# Mutating a minibinder against an archaeal PpiC domain

The target is a PpiC domain-containing protein from an unclassified member of Candidatus Nanohaloarchaea, possibly just one domain of it. The binding site combines strand and loop residues with a helical phenylalanine, and the binder is an 84-residue helical miniprotein.

Target sequence: MRKTRPPTKNMSNEVRARHILVDNEEHAKQIKLELERSGKSFADLAEEKSEGPSGDNGGDLGFFGRGDMVKPFEKKAFNMDVGEVSDPVKTEFGWHLIKKEDKR

Starting binder: QSSKEIYKMLIKEQKKALKKNDDEKSLKVYKEMLEFQVKEPELGKEPDFVSIMRQARKRLKKRFGEKIIEELKKLKKKLEKEAQ

The predicted pose of the binder on its target:
């Protein structure tokens, strides 16, 4: 039995996102607050604070598709609006803030 | 070496190869990264790992053509079979 879904405008195959990776949730929350209060860009904070290797490039992950990344990250990134910054997302490697930059 | 240490090493080596435009090294490391993804499915899908692999694959396709992509796909399937 096939379930029908309403059509969506955003049936994108790929998302472009930045992320900031840190080792605990409270640090991720503090960075999100700093982002909201300081006027710094997400890219600047990624360079200053991210523990992930993409931090050197402003956290830029480029484009990726469904099935490419670990599920908690994928689910959040595909469901965000372009320009949105996520609440902290946990994966096995730590806690991520995600900024959706584009879709295609 | 722990899986996380291997994870970090593979990313570092791939970034170095890409920065130096060393396509032969990039291909070698890409194959090692595929092997890691089969052995460590969760870590192999962490965002930074996936991102650098996609960057490398794009450059390898440009340098060696679609044929290298087909060979890498076959290699991944072979590695998945061997892991069963």

All structures and binding outcomes here are computed predictions, not measurements. Every mutation is in the binder, and each mutant is compared with the baseline, the best design so far.

## K to L at position 4, E to F at position 46

If L4 and F46 are introduced, the binder is predicted to bind much worse. Position 4, in helix 1, loses its packing on target F93. In the loop before helix 3, F46 still touches F93 but cannot make glutamate's hydrogen bonds to target T91 and the backbone of E92 and F93.

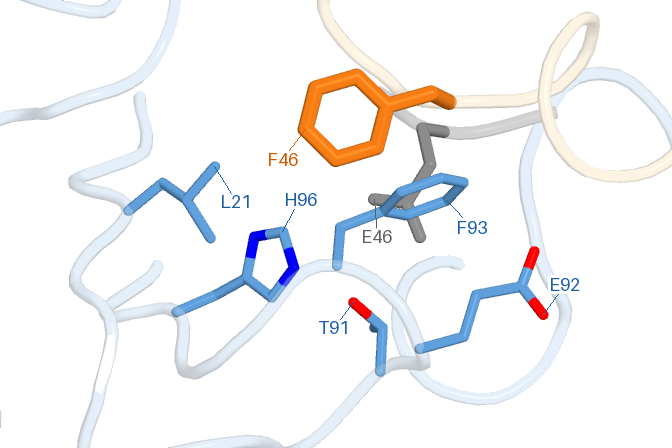
E to F at position 46 near target T91, E92 and F93, with the old side chain gray, the new one orange and target residues blue. Only one of the repeated predictions is pictured each time, with dashes for its possible hydrogen bonds; the text follows the consensus of the predictions, so the two can differ.

## Y to M at position 7, E to I at position 46

Binding is modelled for M7 with I46, which hurts it severely. In helix 1, methionine fails to replace the tyrosine ring against target F93. I46 packs on F93 but has no polar group for hydrogen bonding. Either change could be responsible.

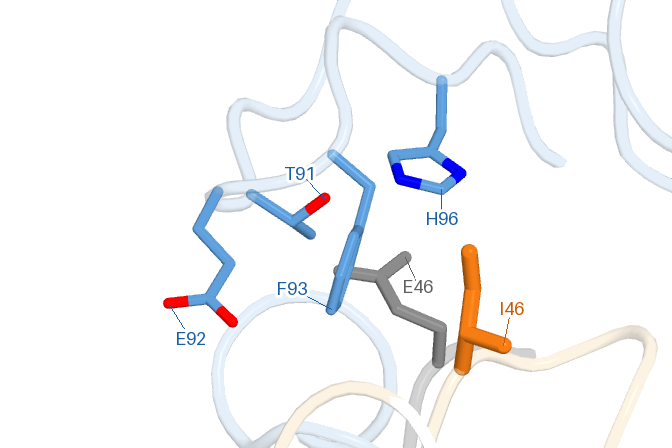
E to I at position 46, with target T91, E92, F93 and H96.

## E to K at position 46, R to K at position 54

Following these lysine substitutions, predicted binding is greatly reduced. K46 loses glutamate's hydrogen bonds, and binder Y7 leaves target F93. In helix 3, K54 keeps the salt bridge to target D68 and packs on F64, but lacks arginine's links to E14 and the F63 backbone.

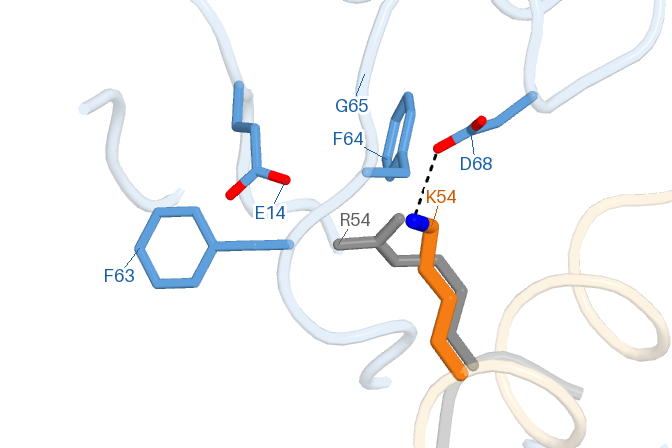
R to K at position 54, with target E14, F63, F64 and D68.

## I to L at position 11, E to Q at position 46

With L11 and Q46, the binder is expected to bind about equally well. In helix 1, leucine packs on target P53 as isoleucine does. Glutamine, glutamate's neutral counterpart, keeps the hydrogen bond to target T91 and the packing on F93. The lost bonds to the target backbone appear dispensable.

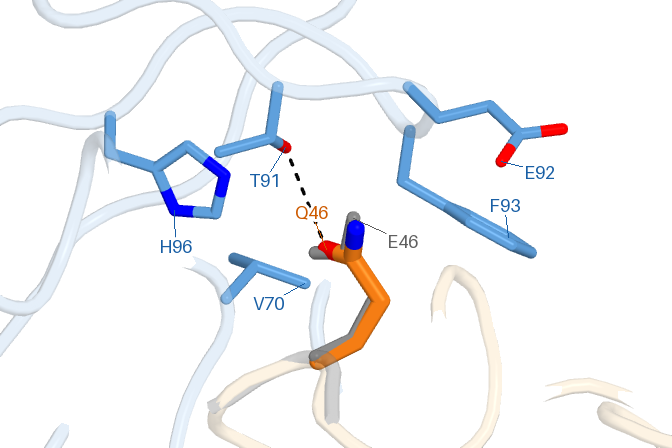
E to Q at position 46, with target T91, E92 and F93.

## K to L at position 4, S to H at position 51

Pairing L4 with H51 sharply weakens predicted binding. In helix 3, histidine preserves serine's packing and hydrogen bond at target L61. However, binder positions 4 and 7 lose target F93, K45 stops packing on V70, and E46 loses T91. The larger ring may disturb the surrounding fit.

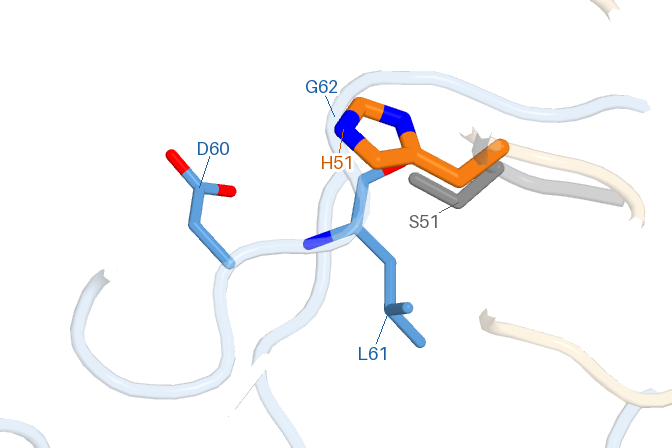
S to H at position 51, with target D60, L61 and G62.

## I to K at position 11, K to V at position 45

After K11 and V45 are introduced, modelled binding is essentially unaltered. Lysine's hydrocarbon stem can stand in for isoleucine on target P53. In the loop, V45 gives up target G67 and D68 but keeps M69 and the backbone-to-backbone hydrogen bond with V70, which needs no particular side chain.

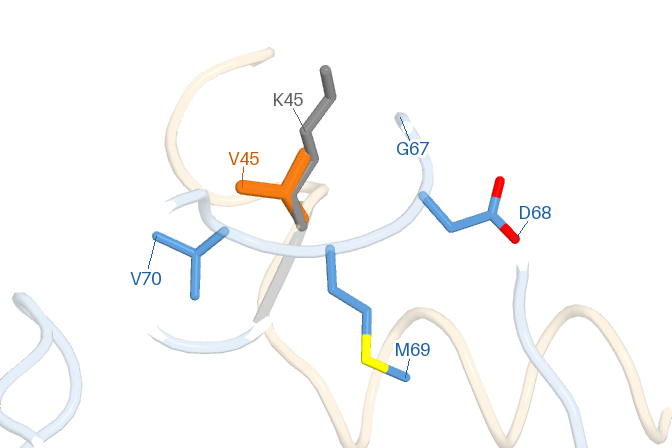
K to V at position 45, with target G67, D68, M69 and V70.

## K to W at position 4, E to F at position 46

If W4 and F46 are combined, predicted binding is far worse. Both put large rings where flexible, charged side chains meet target F93. The complex cannot be modelled reliably, so crowding is only a possible explanation.

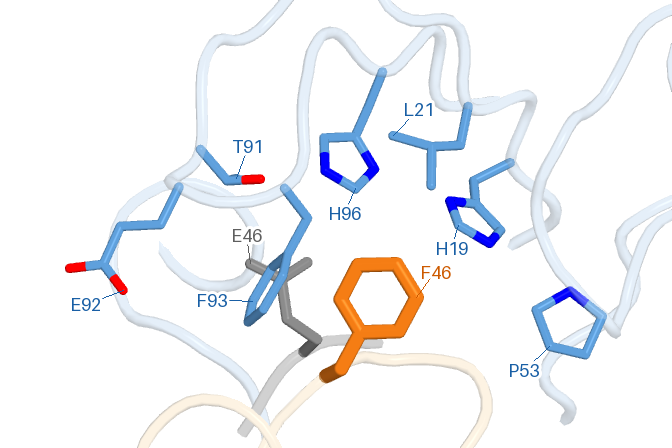
E to F at position 46, with target T91, E92, F93 and H96.

## E to D at position 46, S to H at position 51

Evaluating D46 with H51 shows a heavy loss in predicted binding. The shorter aspartate touches target F93 without glutamate's hydrogen bonds. H51 packs on target S54 and L61 but loses the bond to the L61 backbone. Binder K15 also loses its bond to target P53, again suggesting a disturbed fit.

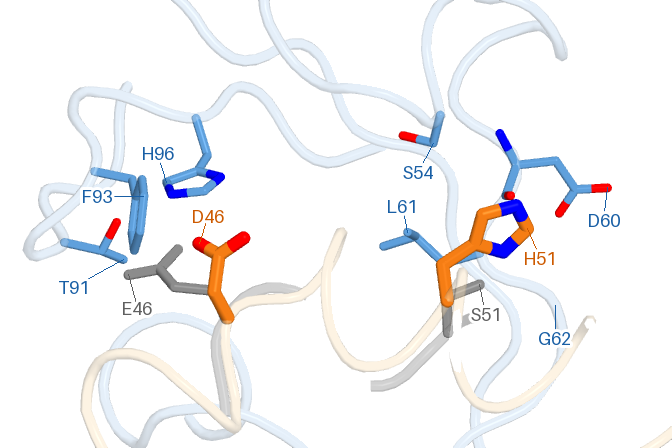
E to D at position 46 and S to H at position 51, with target S54, L61, T91 and F93.

## K to Y at position 8, G to A at position 44

Following the change to Y8 and A44, predicted binding is enhanced, and this mutant becomes the baseline. Neither residue contacts the target steadily. Binder D48 gains packing on target S54, while K4 loses F93, K45 loses G67 and E46 loses T91. These contacts do not explain the gain, though alanine may stiffen the loop.

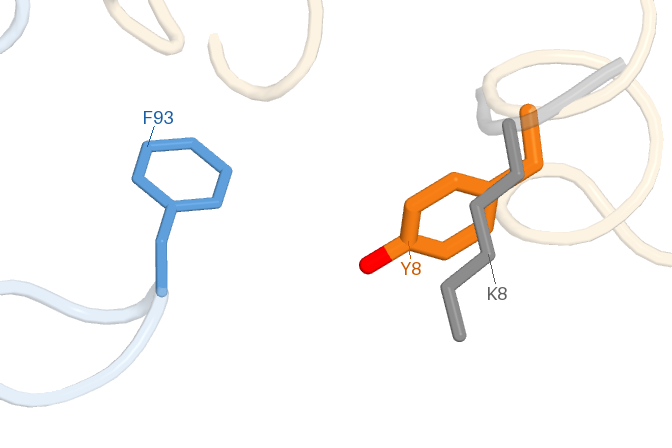
K to Y at position 8, with target F93.

## L to I at position 34, R to F at position 54

With I34 and F54, the binder is expected to bind much worse. Position 34, in helix 2, stays off the target. F54 packs on target F64 and D68 but forfeits arginine's salt bridges and hydrogen bond. A nonpolar ring may suit this charged patch poorly.

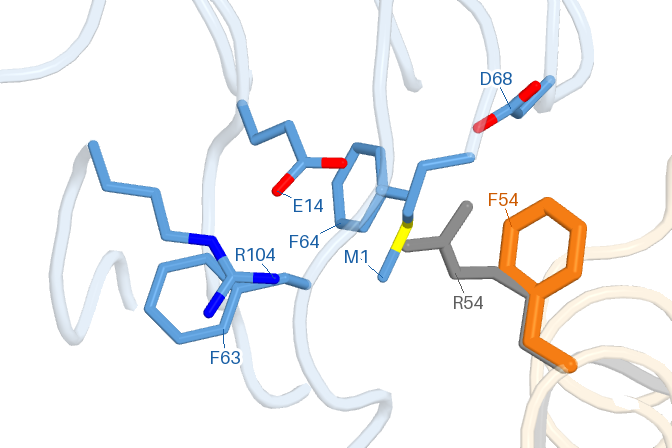
R to F at position 54, with target E14, F63, F64, D68 and R104.

## E to D at position 46, I to K at position 68

Binding is computed for D46 with K68, and the pair hurts it. Position 46 packs on target F93 before and after, and binder position 68, in helix 4, makes no steady target contact. The interface offers no clear explanation.

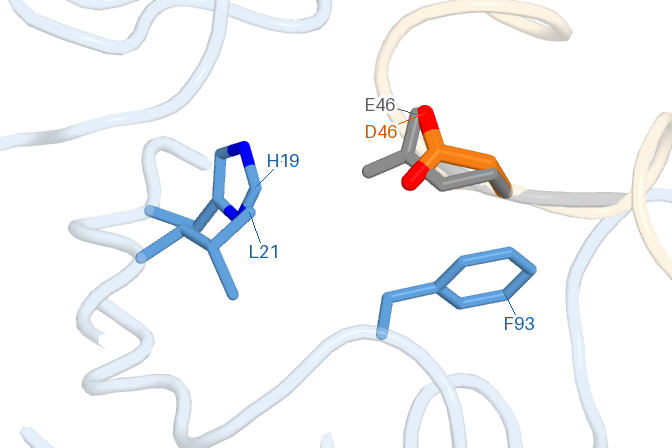
E to D at position 46, with target H19, L21 and F93.

## E to K at position 13, E to D at position 46

Following the change to K13 and D46, predicted binding is reduced. Position 13, in helix 1, remains away from the target, and D46 still packs on target F93. Aspartate recurs in weaker mutants, which casts suspicion on it, but it is never tested alone.

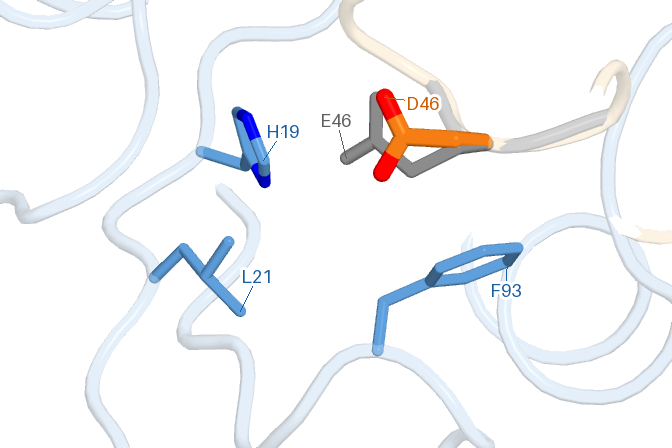
E to D at position 46, with target H19, L21 and F93.

## E to G at position 46, R to D at position 54

If G46 and D54 are introduced, the binder is predicted to bind far better, making this the new baseline. Surprisingly, both residues only graze the target, and arginine's salt bridges disappear. Binder K45 gains packing on target D68, P47 packs on F93, and K4 bonds to the E92 backbone.

Glycine may let the loop settle, and binder E42 no longer sits close to the like-charged target E92. Aspartate removes a positive charge beside target R104. Either mutation, or both, could account for the gain.

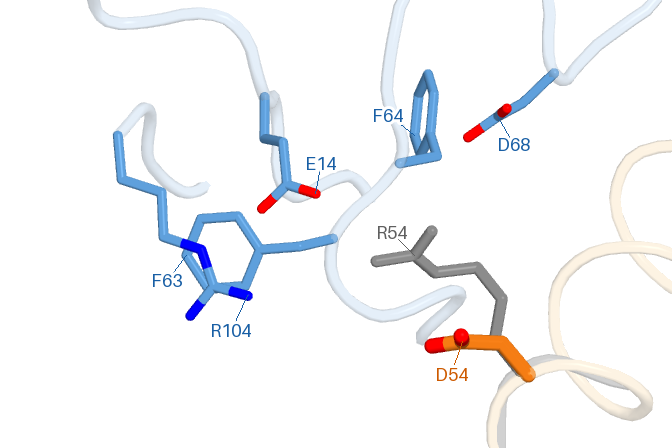
R to D at position 54, with target E14, F63, D68 and R104.

## Y to F at position 7, P to L at position 47

Combining F7 with L47 badly hurts predicted binding, and no reliable complex emerges. F7 removes only a hydroxyl from the ring that meets target F93. P47 starts helix 3, nestled among target L61, M69, F73, F93 and H96. Replacing that compact, rigid ring is plausibly the greater disruption.

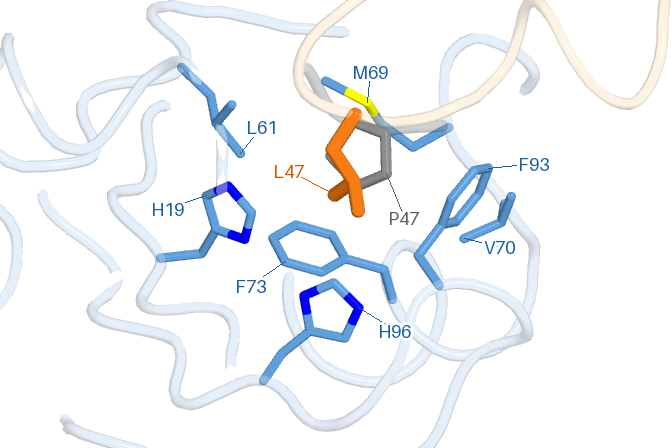
P to L at position 47, with target L61, M69, F73, F93 and H96.

## Y to K at position 8, Q to Y at position 37

After K8 and Y37 are introduced, modelled binding falls steeply. Y8 packs on target P53 in the current baseline, and lysine loses that contact. Y37 reaches from helix 2 to pack and hydrogen-bond with target P53 and D56, but the binder shifts and its K4 loses target E92. New contacts need not improve the overall fit.

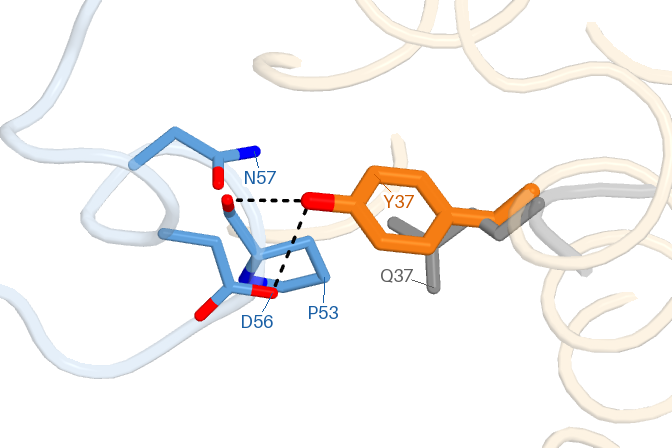
Q to Y at position 37, with target P53, D56 and N57 and the old binder superimposed on the new pose.

## K to E at position 4, K to R at position 45

With E4 and R45, the binder should bind about equally well, according to the prediction. E4 loses the hydrogen bond to the target E92 backbone, so that bond appears optional. R45 keeps lysine's packing on target D68 and M69 and the backbone pairing with V70.

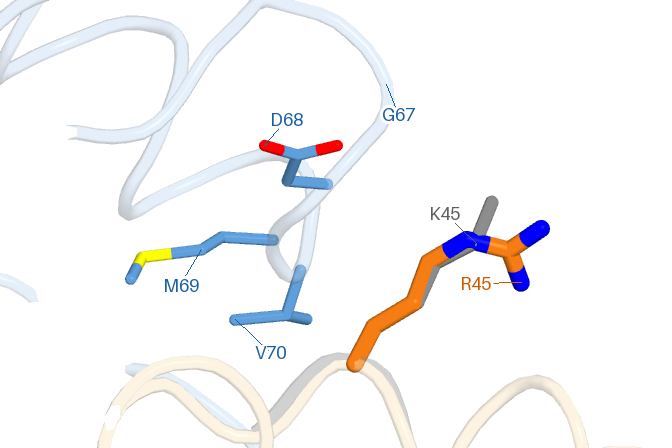
K to R at position 45, with target G67, D68, M69 and V70.

## E to K at position 42, D to S at position 48

Binding is modelled for K42 with S48, which weakens it greatly. Loop position 42 only brushes target E92 with either charge. In helix 3, serine keeps a hydrogen bond to target S54 but loses aspartate's bonds to H19 and the S54 backbone, and its packing on P53. That lost network is the likelier cause.

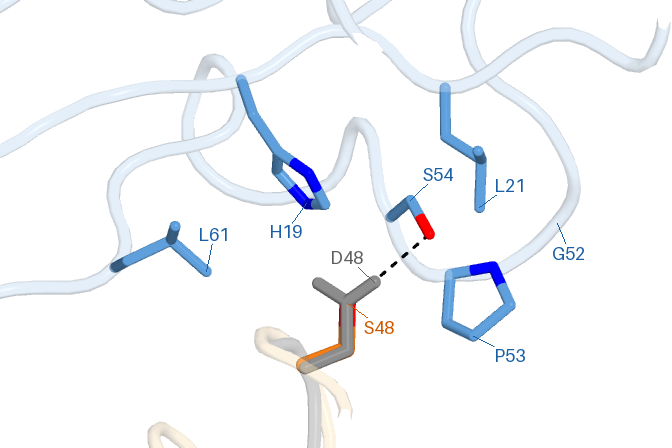
D to S at position 48, with target H19, P53 and S54.

## L to D at position 43, P to G at position 47

Following the change to D43 and G47, predicted binding is sharply reduced. In the loop, aspartate replaces leucine's packing on target E92 and F93 with a negative charge beside E92. Glycine leaves proline's pocket largely empty. Both changes remove nonpolar contact, and either could be costly.

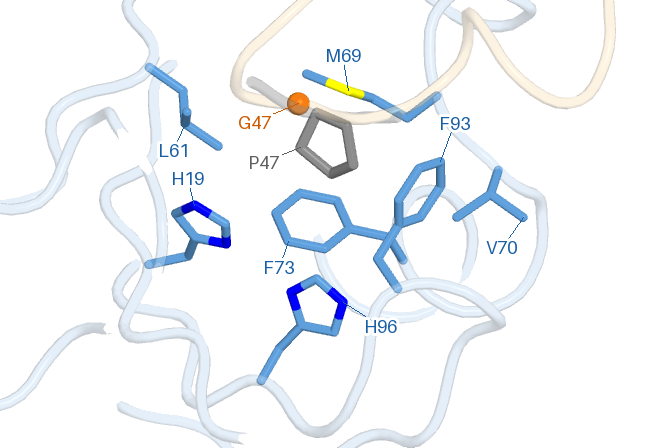
P to G at position 47, with target L61, M69, F73, F93 and H96.

## What this target wants from a binder

The best design carries K to Y at position 8, G to A at position 44, E to G at position 46 and R to D at position 54. It is predicted to bind far better than the start, with a confidently modelled interface.

Final binder: QSSKEIYYMLIKEQKKALKKNDDEKSLKVYKEMLEFQVKEPELAKGPDFVSIMDQARKRLKKRFGEKIIEELKKLKKKLEKEAQ

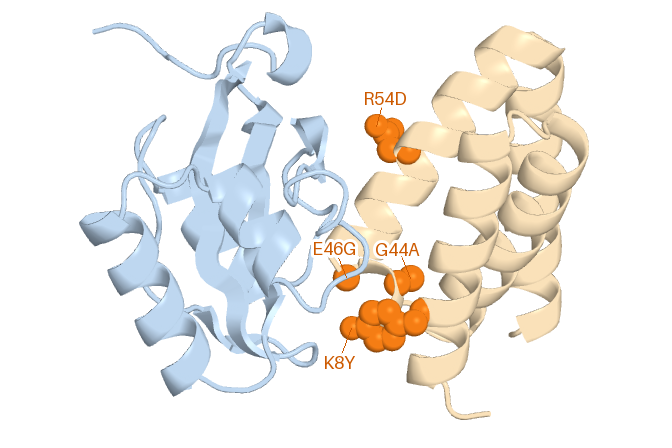
The final complex, with the target pale blue, the binder pale orange and side chains that differ from the start as orange spheres.

The predictions favor a compact proline at binder position 47 in the target's largely nonpolar pocket, aspartate at 48 bonding to target H19 and S54, and a small polar serine at 51 against target L61. Around this core, binder Y7 and L43 cover target F93, Y8 and I11 cover P53, V50 rests on D68 and M69, and K15 forms a salt bridge with D56. Position 45 pairs its backbone with target V70 and tolerates lysine, arginine or valine, while position 11 also accepts leucine or lysine.

Because the mutations come in pairs, individual preferences remain inferences. The predictions favor glycine at 46 together with aspartate at 54, even at the cost of salt bridges. They argue against bulky nonpolar residues or aspartate at 46, histidine at 51, lysine or phenylalanine at 54, and replacing L43, P47 or D48.